Student: An arginine on one of the target's helices lies near both an acidic and a basic side chain of the binder. What does such a site ask of a design? The target is 4-hydroxy-4-methyl-2-oxoglutarate aldolase from Bacillales: MKEVKTADLCDEFHEELQICTLSFQSYGKKKTFSGPIATVKVKDDNILVREAISSISKGAVLVVDGEGSKNCALLGDRLAAIALKRELAGIIIYGCVRDSAELAKLDLGILAIDTMPLKSKKEGKGERDSILQFGSVEWKPRNYVYADEDGVVISPRPLA

The starting design is a helical minibinder of 85 residues: NEAVEKMEGPLDLMELDVEEAKKAGPSEIKEHEVKLKVMKRFLKEGEEVVKSLEEEFKKEMKKHIEVVKKLIKEMEEEIERLKNQ

Here is the predicted structure of the unmutated complex.
Amino acid sequence: MKEVKTADLCDEFHEELQICTLSFQSYGKKKTFSGPIATVKVKDDNILVREAISSISKGAVLVVDGEGSKNCALLGDRLAAIALKRELAGIIIYGCVRDSAELAKLDLGILAIDTMPLKSKKEGKGERDSILQFGSVEWKPRNYVYADEDGVVISPRPLA
Amino acid sequence: NEAVEKMEGPLDLMELDVEEAKKAGPSEIKEHEVKLKVMKRFLKEGEEVVKSLEEEFKKEMKKHIEVVKKLIKEMEEEIERLKNQ
């Protein structure tokens, strides 16, 4: 697959892009990834994150608005392995992950703000497929996200 | 068939859930009851999809549905075990 650099996209398409200002850490083996956006919004509860990972389309990037909570992890190695098996391009989490040593072995894009070893609640609260607002950008379902070591940008259409 | 292939992700998740329930303690009962509710909802949805599938895909879909039913039964047994501790 052809790798697309966010800096090059900004050089050519800056006026079409939203540029995320949130500083993520990369936990997966894949540092560059892109795809159509699927969204989940939750607070300390990963039932809907699990459902989205098991059901969204091959090649998608799941974007999780966990409200930046550091109370618990929304993703661990076993759930991430399912995402890889289903050929998701990546997962971007405004929140925390766990099992970071195991995540680093997965050929999957994984961005989050930090680690937290405590697992999340399982009550089923939250919302799927809504427009999210964090990192100074809007995350709309079926818009496109591009991520690499330099940052994260969003396009209303596929580029490259 | 896309409907049949869409079962694979949820099945993997249900198998993980049952495995974790076997290791669980009583403090986790409510968590697994929510997972069971989700499994049952998925079963109901899958049984409805079978009704609209072309005949060549019904057999494979029904095979998946039988696996879901087995996993639900296993989860129910693990929850009952936890309640009796």

Tutor: That arginine is the target's R50, and the site also includes the basic R78, K85, K119 and K122. Each variant is compared with the template, the best design so far. Every structure and every change in binding here comes from computation, with no measurement behind it.

Student: Take D12S with K35L. The binder's D12, on helix 1, forms a salt bridge with the target's K85. K35, on helix 2, rests against the target's K122, near R50.

Tutor: The variant ranks worse. S12 only grazes the target's I82 and K85. L35 still meets K122, but the binder's V34 loses its packing against the target's I47 and K122. These losses may outweigh any relief from removing a positive charge near R50.

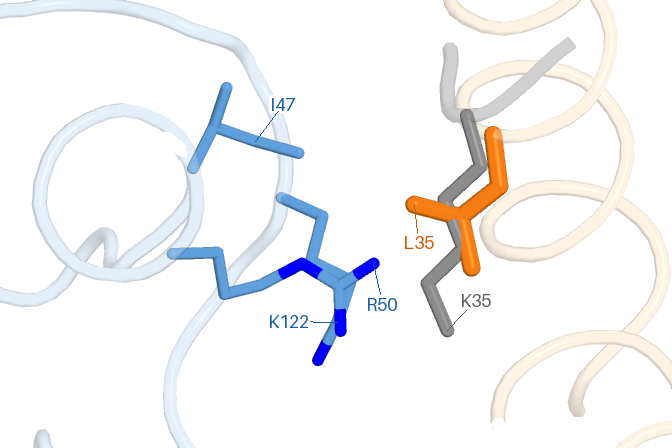
K35L beside the target's I47, R50 and K122, with the old side chain gray, the new one orange and target residues blue. Each close-up shows one of several predicted models, with close polar atoms joined by dashes; a bond that most other predictions lack is treated as absent in the text.

Student: What about E31L and R41V on helix 2? E31 pairs with the target's K119 and lies against K122, while R41 pairs with the target's E51.

Tutor: The modelled interface deteriorates sharply. L31 keeps only the K122 contact, and V41 has no steady partner. Neither hydrocarbon side chain can replace a salt bridge, which probably matters. The binder's E20 also loses its bridge to R78, and V34 again loosens.

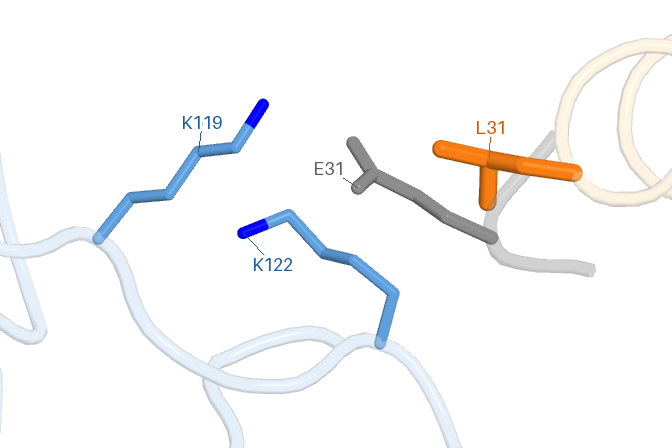
E31L with the target's K119 and K122.

Student: On helix 1, D17 and E20 form salt bridges with the target's R50 and R78, respectively. How do D17N and E20D fare?

Tutor: The ranking is about level, so the template stays. N17 hydrogen-bonds to R50, the shorter D20 hardly reaches R78, and the binder's V38 gains contact with the target's E51. An amide seems an adequate partner for R50, though gains and losses could be cancelling.

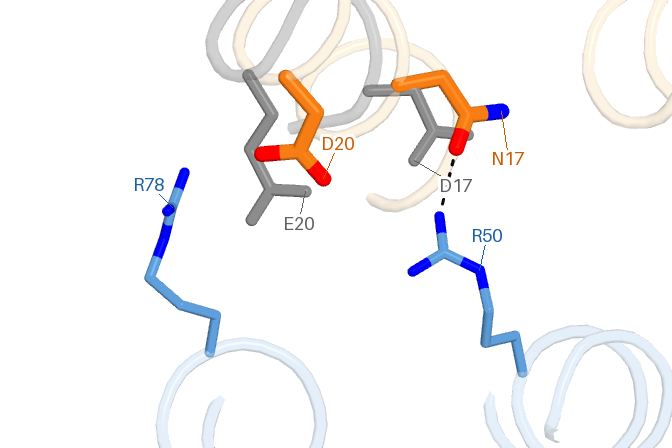
D17N and E20D with the target's R50 and R78.

Student: And V34A with K35Q? V34 nestles against the target's I47, K122 and E123, and K35 leans on K122.

Tutor: The calculation disfavors this pair. Neither new residue holds a steady target contact. Alanine is probably too small to fill valine's place, although the loss at position 35 may contribute too.

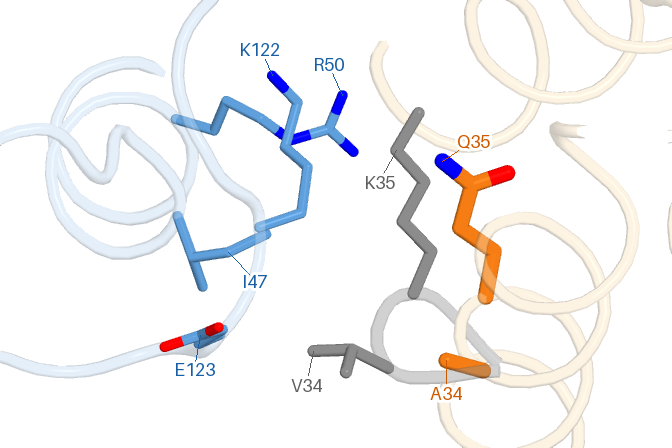
V34A and K35Q with the target's I47, R50, K122 and E123.

Student: Consider G9H, D17E and E31W. G9, on helix 1, skims the target's S54 and R86, while D17 pairs with R50 and E31 with K119.

Tutor: This ranks far worse. The binder cannot be placed on the target with confidence, so there are no new contacts to interpret. Crowding by the bulky rings is only a guess.

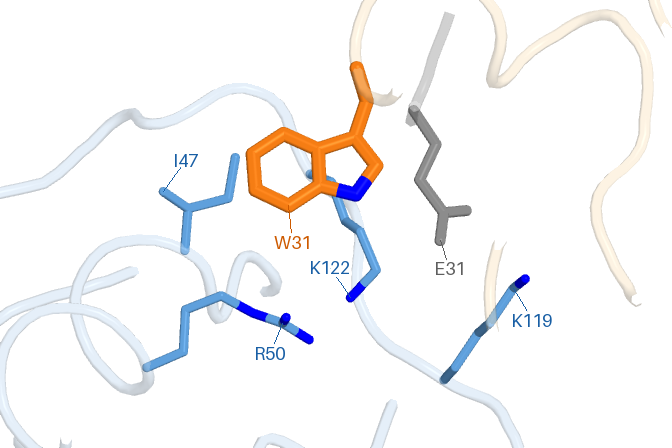
E31W with the target's I47, R50, K119 and K122.

Student: What happens with E5D, P10A and E31A? On helix 1, E5 has no steady partner and P10 sits against the target's S54. E31 contacts K119 and K122.

Tutor: The modelled interface improves, and this becomes the template. D5 brushes the target's R86, A10 brushes S54, and A31 still meets K122. The binder's K6 and V38 gain packing against the target's S55 and E51, respectively, while E20 trades R78 for R50. The helices may settle more comfortably, but no single mutation can take the credit. The bridge from E31 is evidently dispensable here.

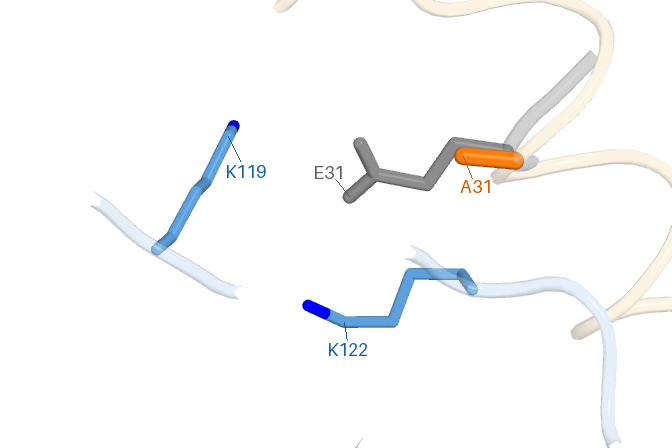
E31A with the target's K119 and K122.

Student: From that template, how about A10G, E20I and E28K? A10 grazes S54, E20 pairs with R50, and the binder's loop residue E28 pairs with K119.

Tutor: They are strongly disfavored. G10 still grazes S54, I20 has no steady contact, and K28 puts a positive charge beside the target's K119. Two lost salt bridges and a new repulsion are likely causes, and glycine may also weaken the helix.

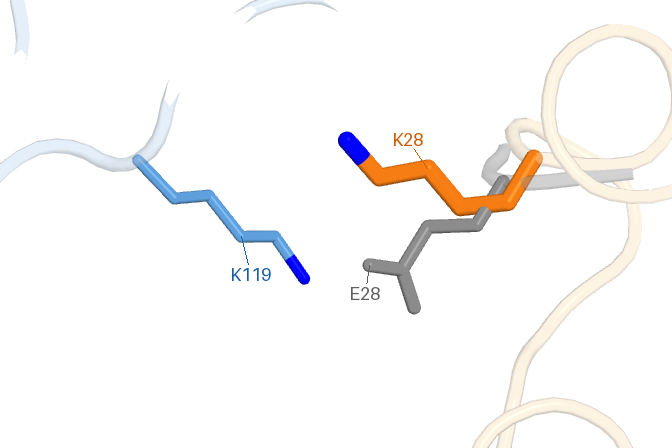
E28K with the target's K119.

Student: F42, on helix 2, lightly touches the target's S54. What does F42Y do?

Tutor: It ranks worse. The added hydroxyl hydrogen-bonds to S54, so the contacts do not explain the result. Perhaps that bond fails to repay the cost of taking the hydroxyl out of water.

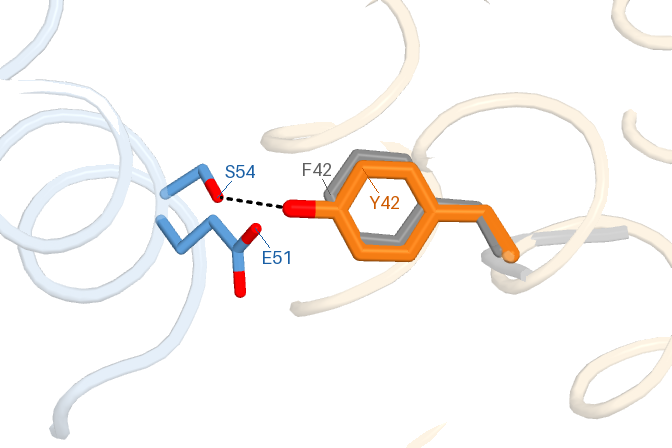
F42Y with the target's E51 and S54.

Student: Suppose D17N comes with M75Q. D17 bridges to the target's R50, and M75, on helix 3, has no steady target contact.

Tutor: The calculation favors this variant, and both mutations enter the template. N17 hydrogen-bonds to R50, while Q75 finds no partner. With E20 now pairing with R50, a neutral amide may suit position 17 better than another acid. An indirect effect of M75Q remains possible.

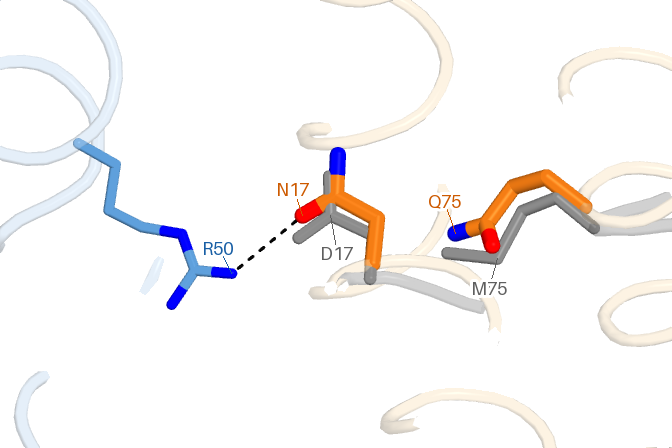
D17N and M75Q, with the target's R50.

Student: What of K23E alone? K23, on helix 1, lies near the target's R78 in the starting design but has no steady contact in this template.

Tutor: It ranks better and is carried forward. E23 forms a salt bridge with R78, joining the binder's E19. Here the gain belongs to one mutation, most likely because it offers the arginine an opposite charge within reach.

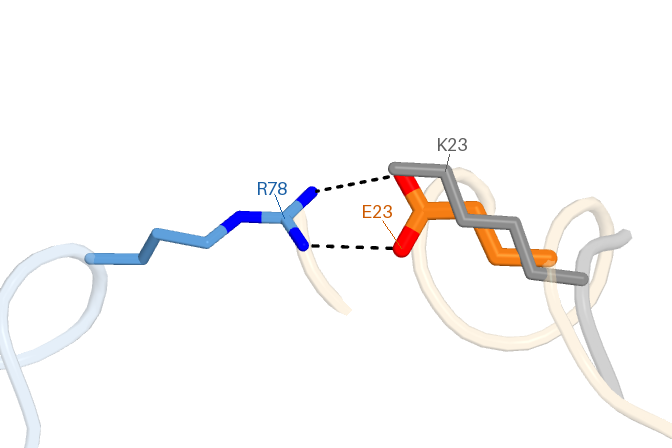
K23E with the target's R78.

Student: Also on helix 1 are L13E, L16A and E19D. L13 lies against the target's R50 and S54, L16 against R78 and I82, and E19 pairs with R78.

Tutor: The ranking is far worse, and no reliable binding arrangement emerges. The leucines plausibly anchor the helix by covering nonpolar surface, including the arginine stems, which a charged or tiny residue would do poorly. Their role cannot be separated from the shortening at position 19.

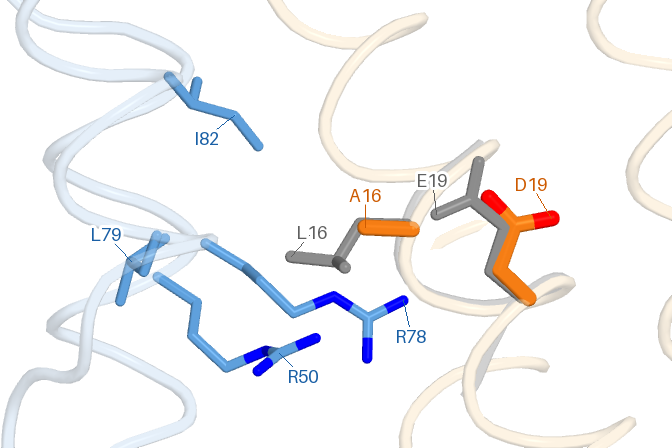
E19D and L16A, laid onto the template's pose, with the target's R50, R78, L79 and I82.

Student: How does E19Q with K35M compare? E19 bridges to the target's R78, and K35 rests on K122 near R50.

Tutor: The modelled interface deteriorates. Q19 scarcely reaches R78, while M35 keeps the K122 contact. The cost could come from the lost salt bridge, the replaced lysine, or both.

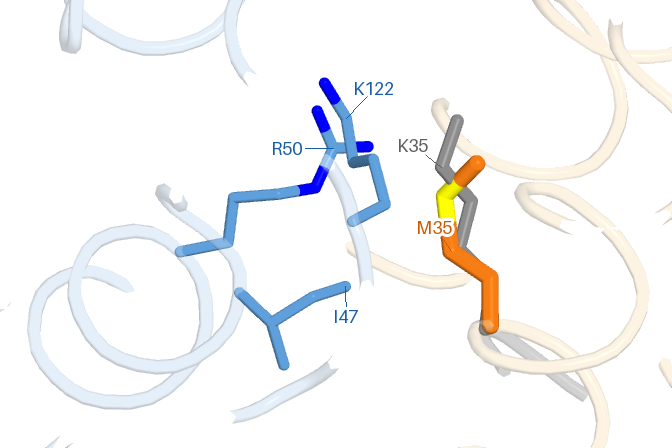
K35M with the target's I47, R50 and K122.

Student: And E60L? E60 is on helix 3, without a steady target contact.

Tutor: That mutation is disfavored. L60 has no target partner either, so the contacts offer no explanation. An effect on the binder's own fold is conceivable.

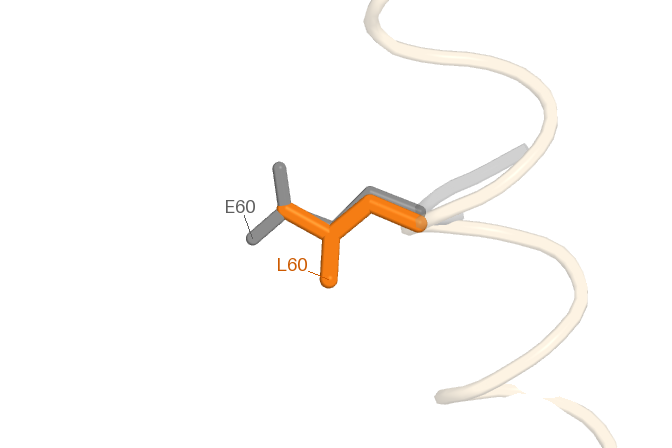
E60L, with no target residue close enough to be drawn.

Student: What if E19, paired with the target's R78, and K35, lying on its K122, change through E19R and K35R?

Tutor: The modelled interface deteriorates greatly. R19 lies against R78, and R35 lies against K122 with R50 nearby. Both make contact, but repulsion between positive charges probably overwhelms that benefit.

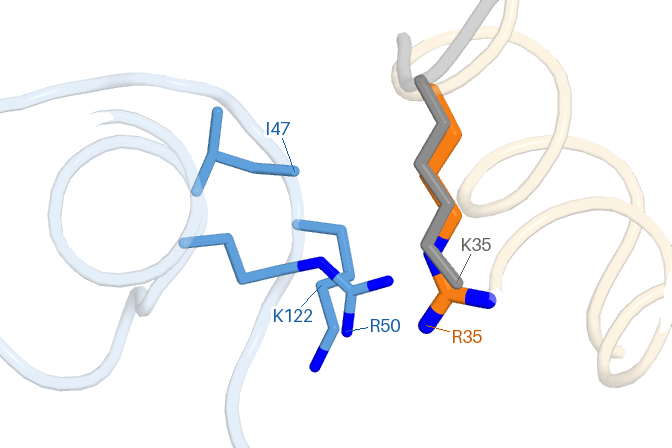
K35R with the target's I47, R50 and K122.

Student: Take L11V, E19Q and K44A. E19 pairs with the target's R78, while L11 on helix 1 and K44 on helix 2 have no steady target contacts.

Tutor: The ranking is essentially unchanged, and the template stays. V11 and A44 find no partners, Q19 only brushes R78, and the binder's F42 gains packing against the target's E51. Losing the E19 bridge can therefore be tolerated. That casts suspicion on K35M in the earlier pair, although compensation here is possible.

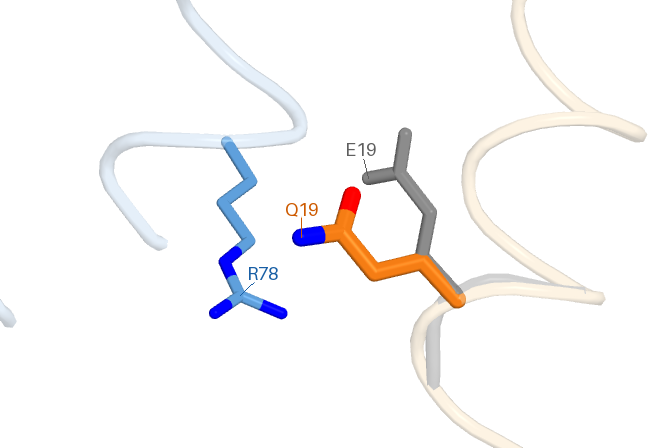
E19Q with the target's R78.

Student: Which design is best overall?

Tutor: The one carrying E5D, P10A, D17N, K23E, E31A and M75Q. It ranks far better than the start, and its interface is predicted with confidence: NEAVDKMEGALDLMELNVEEAKEAGPSEIKAHEVKLKVMKRFLKEGEEVVKSLEEEFKKEMKKHIEVVKKLIKEQEEEIERLKNQ

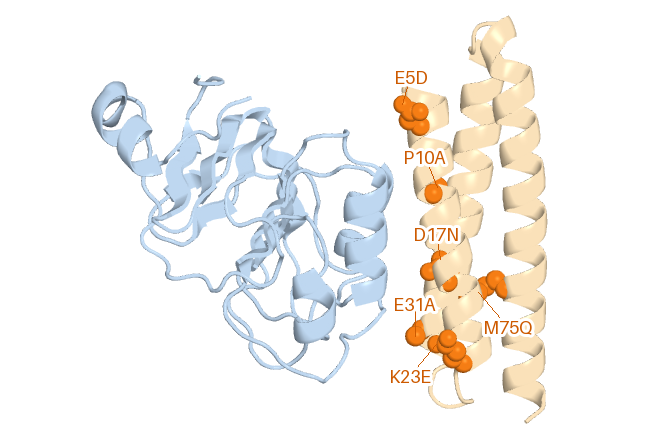
The final complex, with the target pale blue, the binder pale orange and side chains that differ from the start as orange spheres.

Student: So what does this target want from a binder?

Tutor: The predictions favor acidic side chains facing its basic ones: the binder's D12 at K85, E20 at R50, E28 at K119, and E19 and E23 at R78. E23 has the cleanest support, whereas E19 can be neutral in at least one setting. The target's acidic E51 is met by the binder's basic R41.

Among these charges, the favored design keeps nonpolar packing from L13, L16, V34 and V38, with an amide at 17 and a small alanine at 31. It also keeps K35 despite the nearby R50: every variant replacing that lysine ranks worse, though none changes it alone.

The calculation disfavors variants that bring positive charge to the target's R78 or K119, shrink or charge the binder's packing residues, or remove R41, although these lessons come from combined mutations. It also disfavors tyrosine at 42 and leucine at 60, so neither an extra hydrogen bond nor distance from the target makes a mutation safe.